Side-chain swaps in a minibinder against VapC3

The binder covers a largely helical surface of ribonuclease VapC3 from Mycobacterium tuberculosis, where leucines lie among arginines, glutamates and neighboring loops.

Target sequence: MRASPTSPPEQVVVDASAMVDLLARTSDRCSAVRARLARTAMHAPAHFDAEVLSALGRMQRAGALTVAYVDAALEELRQVPVTRHGLSSLLAGAWSRRDTLRLTDALYVELAETAGLVLLTTDERLARAWPSAHAIG

The 67-residue minibinder meets this surface with two helices.

Starting sequence: MTQRERNERGLRRAKRVKRRYERRLARARKDAADLGGPTQPIADTIAASPAPVNMMDLVIANWEALL

Modelled complex:
């Protein structure tokens, strides 16, 4: 069943942690992330892809994932409909948050705040540092 | 290209990727059955393949929601 033209999907900002939990499938959070992201319009700052790649690479080096698994996960990531936002317009706002957030996290928060969207994360550190973030399960 | 056309193309591509993963899994399961059990490479493929198919179901649903 399709959504009607007058009922657009919820728009959300997603961070790399939520996507990694979805792709890696090694945590109990995978079902909760899947349920939360289903049929949403996803947004992320453009460094999102580098962060997902880095996290998957760390998991492979630690033995949690095989090379072949990461190859497939990266192919899947390319298919996910995510609107990527350039970083240049986010830099000043991210910098202004330097005392409370890591700067790479601040880019997600700045996008979410300026777009008026919820930020979905599975990173409890980010959720604690920015209570308006919606920690997924 | 319009946003709707981009979304339609994304949906078609996601369906093709899902079919590829489904065929890969089906082939690996058949090969294991023909051999009386999987070799290690076949076992690795079987273990890895259902998750990509399930992920592509989510991807397809999200492209559909954009249309």
């Amino acid at each position: 069943m399709r959504a009607s033209p007058t009922s657009p999907p919820e728009q959300v900002v997603v961070d790399a942690s939520a996507m990694v939990d979805l792709l890696a499938r090694t945590s109990d959070r995978c079902s909760a992330v899947r349920a939360r992201l289903a049929r949403t319009a996803m947004h992320a700052p453009a460094h999102f892809d580098a962060e997902v790649l880095s996290a998957l690479g760390r998991m492979q080096r630690a033995g949690a994932l095989t090379v072949a698994y990461v190859d497939a996960a990266l192919e899947e990531l390319r298919q996910v409909p995510v609107t990527r936002h350039g970083l240049s317009s986010l830099l000043a706002g991210a910098w202004s948050r330097r005392d409370t957030l890591r700067l790479t996290d601040a880019l997600y928060v700045e996008l979410a705040e300026t777009a008026g969207l919820v930020l979905l994360t599975t990173d409890e550190r980010l959720a604690r540092a920015w209570p308006s973030a919606h920690a997924i399960g | 290209m319009t946003q709707r056309e981009r979304n339609e193309r994304g949906l078609r591509r996601a369906k093709r990727v899902k079919r590829r993963y489904e065929r890969r899994l089906a082939r690996a399961r058949k090969d294991a059955a023909d051999l009386g059990g999987p070799t290690q490479p076949i076992a690795d493929t079987i273990a890895a393949s259902p998750a990509p198919v399930n992920m592509m179901d989510l991807v397809i649903a999200n492209w559909e929601a954009l249309l």

All structures here, and the effects of all sequence changes, come from computer prediction rather than measurement. Each candidate is made from and compared with the current lead, initially the starting design. Swaps name binder positions, and the residues they touch belong to the target.

1. A61E replaces a second-helix alanine that only grazes target Arg39. The result is a predicted gain, and the swap is kept. Glu61 rests against Arg39, probably helped by its longer reach and complementary charge.

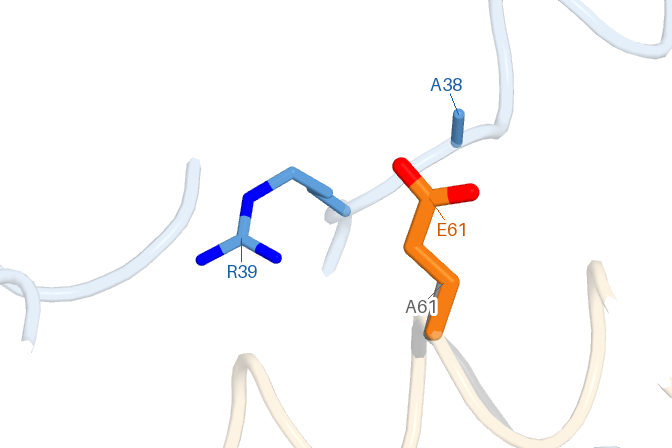
A61E beside target Ala38 and Arg39, with the old side chain gray, the new one orange and target residues blue. The close-ups each come from a single predicted structure, whose polar contacts are dashed; the discussion ignores those that don't recur across predictions.

2. M55V shortens a methionine lying against target Leu22, Leu23 and Glu76. Predicted binding is about the same, so Met55 stays. Valine retains only Glu76, and backbone hydrogen bonds to target Arg25 and Arg34 disappear, but new contacts from binder Tyr21 may compensate.

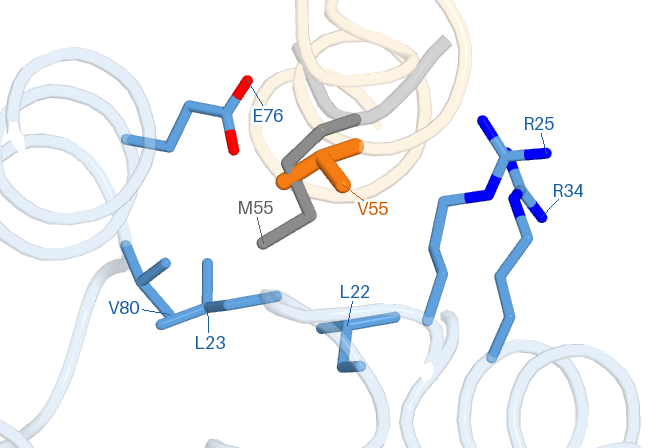
M55V with target Leu22, Leu23 and Glu76.

3. V59I enlarges a valine that touches target Gln79 and Val80. The prediction hardly moves, and the current lead stands. Isoleucine also reaches Glu76, while binder Arg20 loses its salt bridge to target Glu75, possibly an even trade.

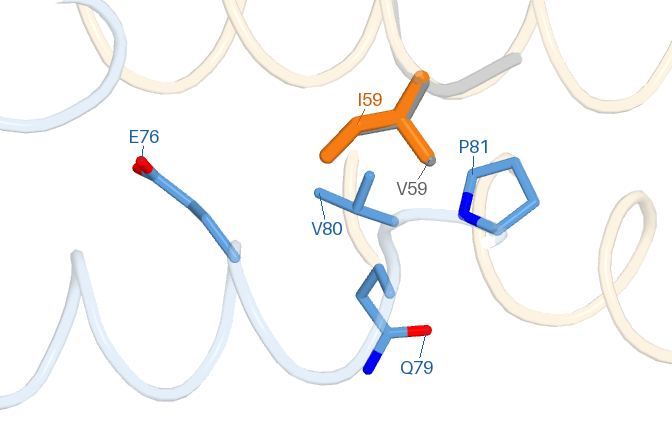
V59I with target Glu76, Gln79 and Val80.

4. Y21F removes the hydroxyl from a first-helix tyrosine that skims target Ala72, Glu75 and Glu76. A slight predicted gain makes this the current lead. Phe21 packs against all three, and binder Ala48 meets target Tyr69. Without a hydroxyl to keep solvated, the ring may settle more closely on the target helix.

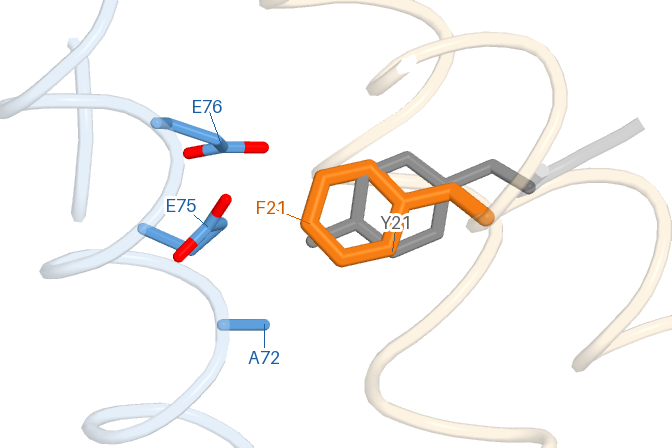
Y21F with target Ala72, Glu75 and Glu76.

5. M55F puts a ring in place of the methionine contacting target Leu22, Leu23 and Glu76. The candidate is predicted to be level with the current lead and is set aside. Phe55 adds Val80, but the binder's loss of packing on target Tyr69 may cancel any benefit.

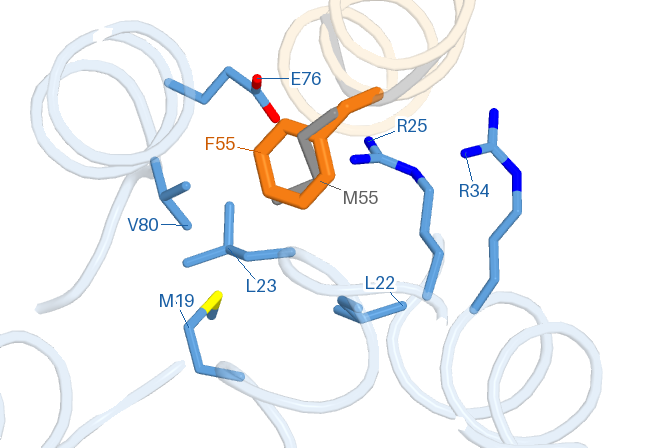
M55F with target Leu22, Leu23, Glu76 and Val80.

6. S49A/M56F/W63L alters three second-helix residues. Ser49 has no steady partner, Met56 lies on target Glu76 and Gln79, and Trp63 hydrogen-bonds to the Gln79 backbone while covering Pro81. A large predicted loss follows, and the swaps are dropped. The binder cannot be placed reliably, so its new contacts are unknown. Leucine lacks tryptophan's hydrogen-bond donor and Phe56 may fit poorly, but neither effect is isolated.

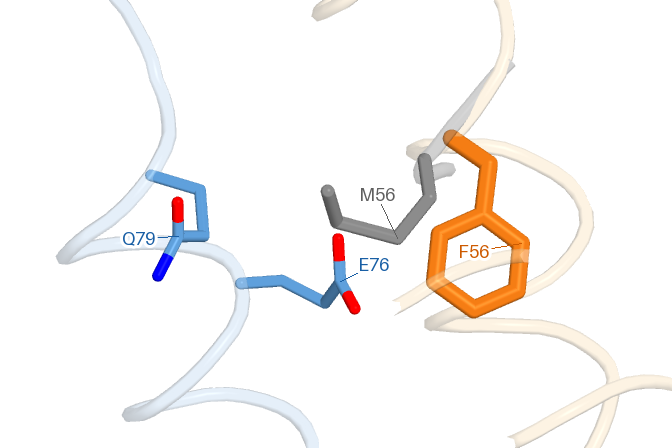
M56F with target Glu76 and Gln79.

7. V17I/N54D/E61A changes a valine touching target Gln79, an asparagine with a backbone hydrogen bond to Arg34, and the glutamate on Arg39. This is a predicted loss, and none is kept. Ile17 still touches Gln79, Asp54 forms a salt bridge with Arg25, and Ala61 scarcely reaches Arg39. Undoing the first gain plausibly contributes, as may the withdrawal of binder Arg20 and Phe21 from target Glu75.

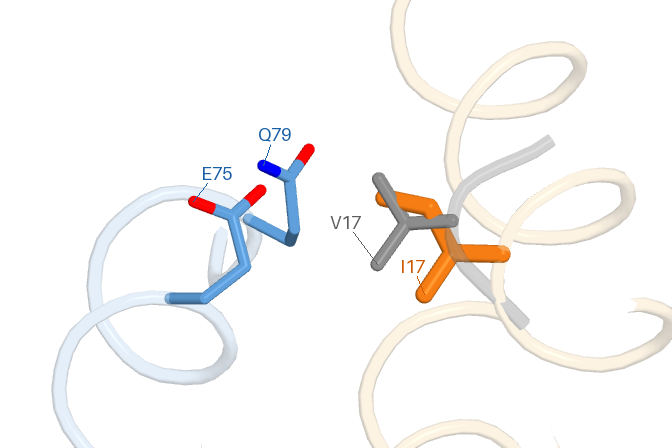
V17I with target Glu75 and Gln79.

8. L58F enlarges a leucine seated among target Leu22, Arg34 and Ala38. No clear change is predicted, so the current lead keeps leucine. The ring additionally reaches Leu37 and Met42, perhaps offset by losses elsewhere, including the hydrogen bond from binder Arg13 to target Gln79.

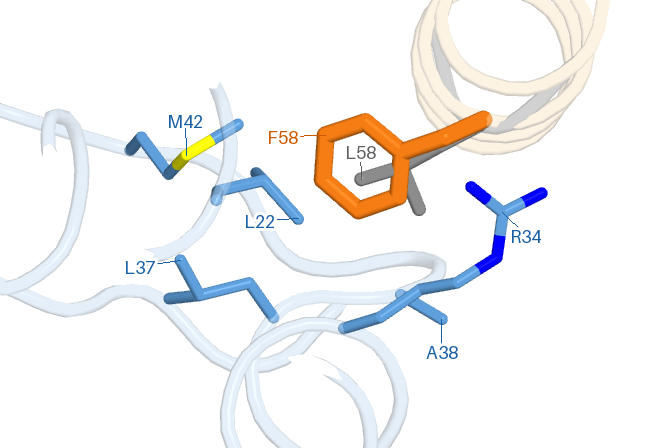
L58F with target Leu22, Arg34, Leu37, Ala38 and Met42.

9. P52A/N54D/L58F replaces a proline against target Ala72 and Glu76, the asparagine bonded to Arg34, and the leucine among Leu22, Arg34 and Ala38. The predicted gain is large, and all three carry forward. Ala52 only brushes the proline's partners. Asp54 keeps the backbone hydrogen bond and forms salt bridges with both Arg25 and Arg34, while Phe58 again extends to Leu37 and Met42. Removing proline may relax the helix so that charge and ring fit together. Since L58F alone is neutral and N54D also appears in a losing candidate, the credit stays with the combination.

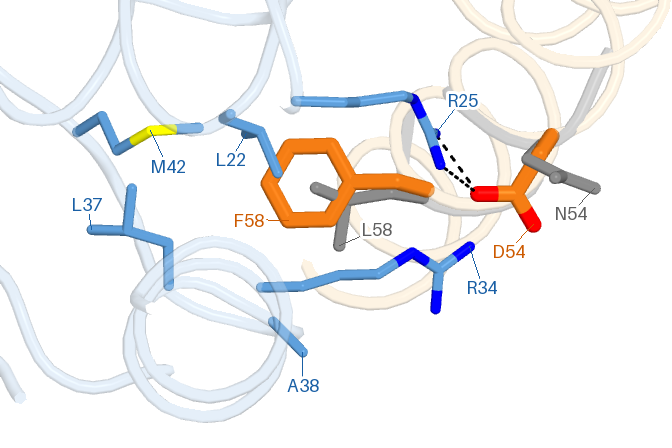
L58F and N54D with target Leu22, Arg25, Arg34, Leu37 and Met42.

10. A51G strips away a methyl group that touches target Arg25 and Tyr69. The predicted effect is negligible, and alanine remains. Glycine makes little contact, but new backbone hydrogen bonds from binder Ala47 and Ala48 to target Arg25 may make up the difference.

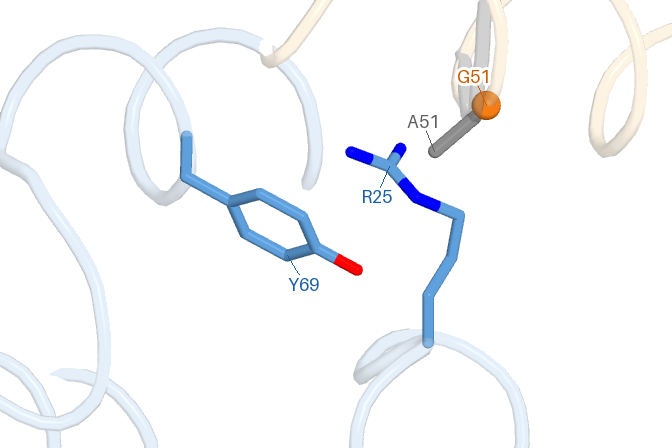
A51G with target Arg25 and Tyr69.

11. V59I returns in the newer lead, where valine still contacts target Gln79 and Val80. The prediction is a tie, leaving Val59 in place. Isoleucine again adds Glu76, which suggests that the site has room for an extra carbon but little use for it.

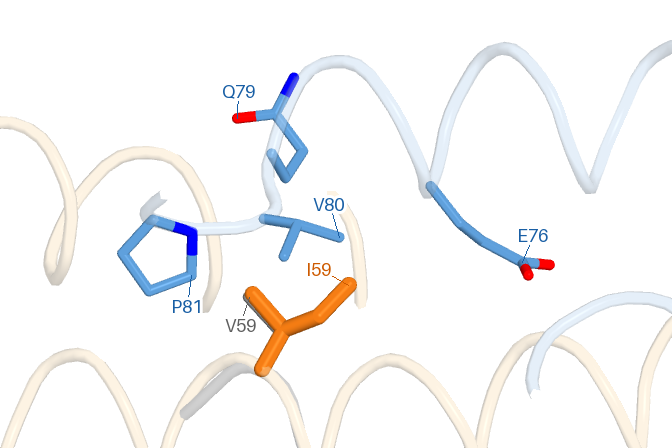
V59I with target Glu76, Gln79, Val80 and Pro81.

12. F21R substitutes a positive side chain for the ring on target Ala72, Glu75 and Glu76. It brings a large predicted loss and is discarded. Arg21 forms salt bridges with both glutamates and a hydrogen bond to the Ala72 backbone. However, binder Arg24 loses its bridge to Glu75, and binder Ala48 and Ala51 leave target Tyr69. The new charge pairs probably fail to repay the lost packing and the cost of desolvating arginine.

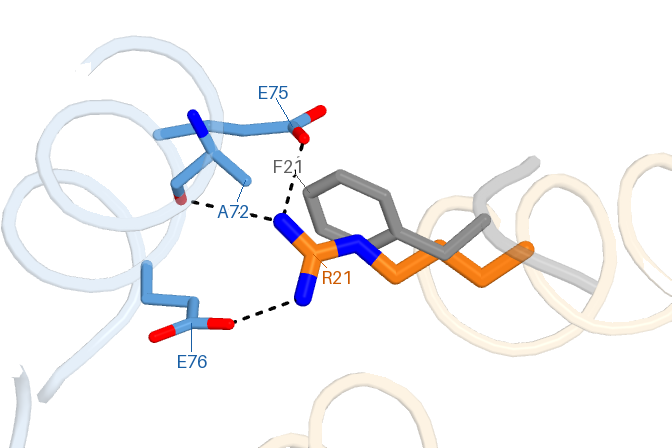
F21R with target Ala72, Glu75 and Glu76.

13. R24K exchanges a first-helix arginine, salt-bridged to target Glu75, for lysine. Predicted binding holds steady, and the current lead is unchanged. Lys24 finds no lasting partner, so this bridge appears to contribute little.

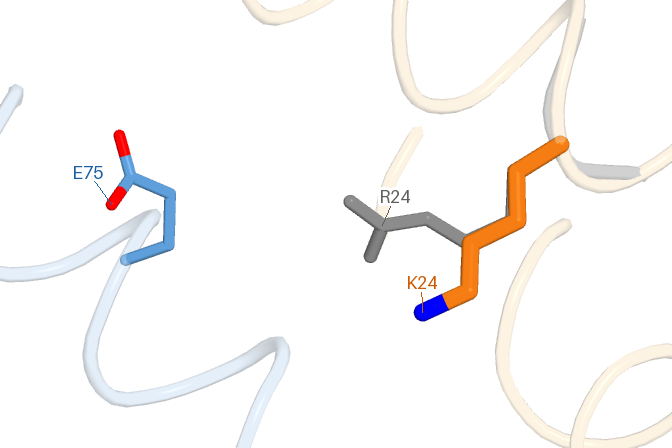
R24K with target Glu75.

14. P50E replaces a second-helix proline that has no stable target contact. The swap gives a slight predicted gain and joins the current lead. Glu50 has no partner either, but binder Ala48 now meets target Ala68, and binder Ala52 meets Glu76. The effect is probably indirect, perhaps through a more regular helix.

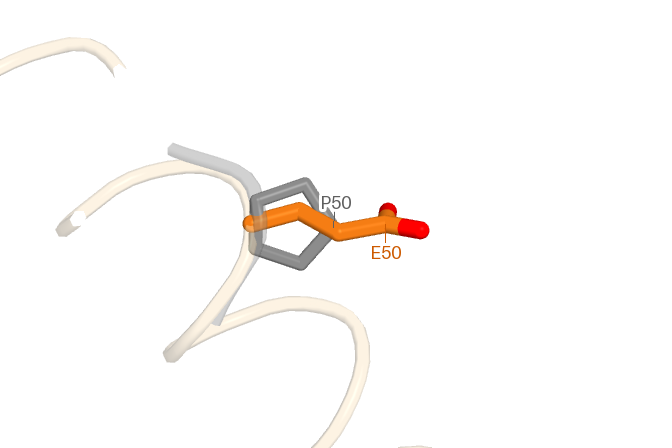
P50E, with no target residue near enough to be drawn.

15. D57L puts a hydrophobic side chain where aspartate lightly touches target Arg34. Neither gain nor loss is predicted, and Asp57 stays. Leucine is just as peripheral. Binder Asp54 loses its bridge to target Arg25, suggesting that this one pairing is dispensable.

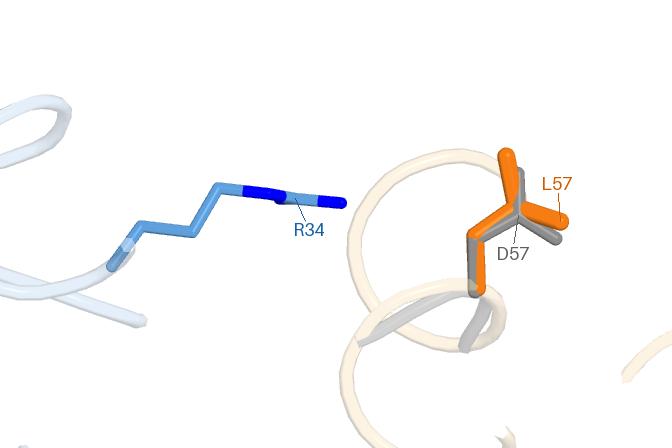
D57L with target Arg34.

16. E61L removes the charge from the residue lying along target Arg39. The prediction is essentially unchanged, so glutamate is retained. Leu61 contacts both Ala38 and Arg39. Because leucine matches glutamate whereas alanine trails it, reach may matter more here than charge.

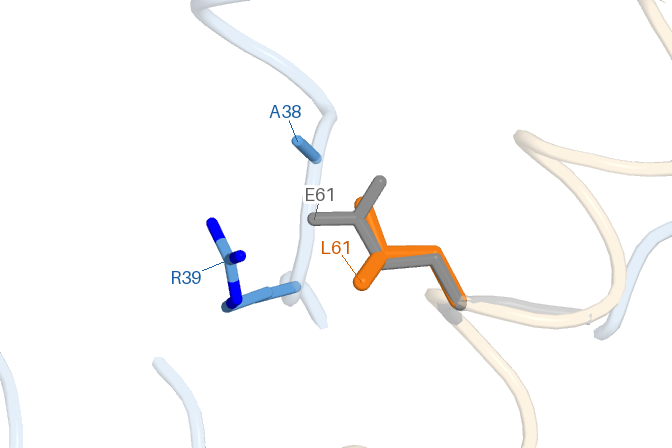
E61L with target Ala38 and Arg39.

17. A52R/M55L/N62Y changes the alanine on target Glu76, the methionine on Leu22, Leu23 and Glu76, and an asparagine that hydrogen-bonds to the backbone of Leu37, Arg39 and Thr40. The candidate shows a large predicted loss and is dropped. No trustworthy arrangement of the complex emerges. Tyrosine is unlikely to reproduce asparagine's compact bonding, and Arg52 may crowd the interface, but the three effects cannot be separated.

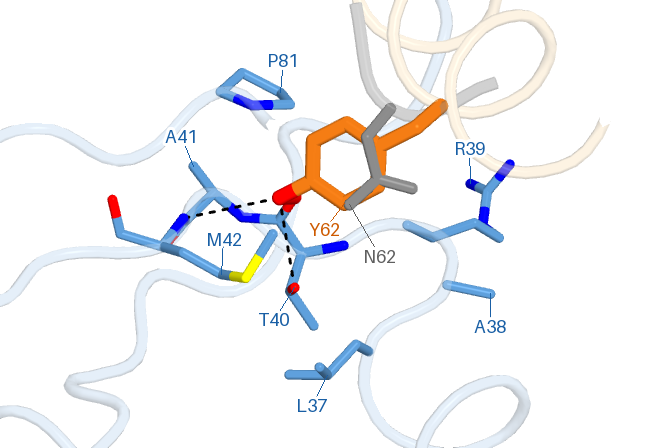
N62Y with target Leu37, Ala38, Arg39, Thr40 and Pro81.

18. F21I trades the ring against target Ala72, Glu75 and Glu76 for a branched aliphatic side chain. With a slight predicted loss, it does not displace the current lead. Ile21 merely grazes Glu75, suggesting that hydrophobicity alone cannot replace phenylalanine's reach and flat face.

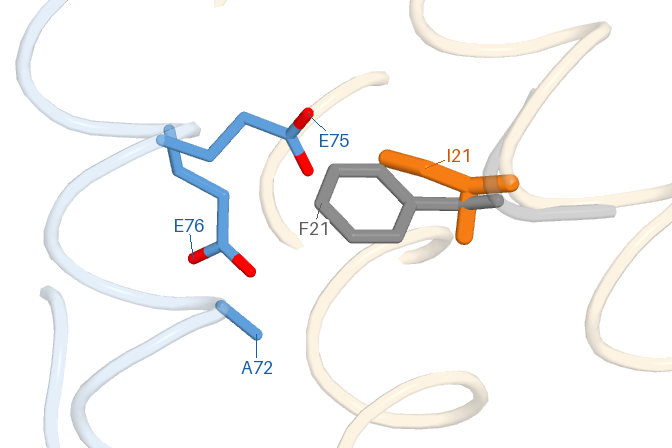
F21I with target Ala72, Glu75 and Glu76.

The best design is candidate 14, which carries Y21F/P50E/P52A/N54D/L58F/A61E and shows a large predicted gain over the start.

Final sequence: MTQRERNERGLRRAKRVKRRFERRLARARKDAADLGGPTQPIADTIAASEAAVDMMDFVIENWEALL

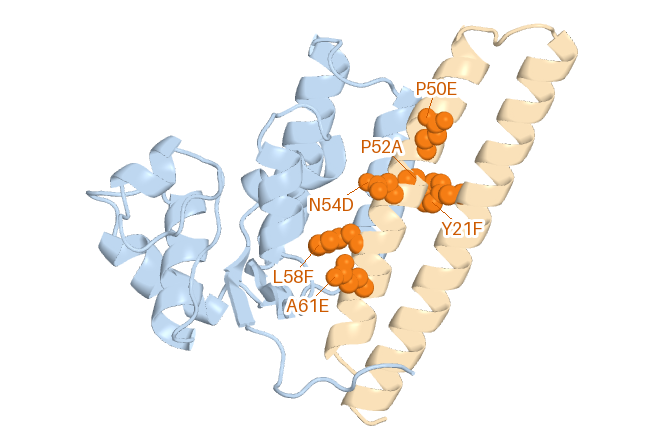
The final complex, with the target pale blue, the binder pale orange and side chains that differ from the start as orange spheres.

Against this target, the predictions favor a hydrophobic center with polar partners around it. On the binder's second helix, they favor a combination: Phe58 in the patch formed by target Leu22, Leu37 and Met42, Asp54 beside target Arg25 and Arg34, and alanine replacing proline at 52. Glutamate in place of proline at 50 helps slightly. Position 61 needs enough length to reach target Arg39, while 55 and 59 tolerate other hydrophobic residues without benefit. On the first helix, phenylalanine suits position 21 best.

The predictions also favor keeping binder Asn62 and Trp63, which hydrogen-bond to the target backbone, and Met56, although that evidence comes only from combined swaps. They disfavor alanine at 61 and especially arginine at 21, despite the nearby target glutamates. Added contacts, even salt bridges, do not by themselves bring a predicted gain.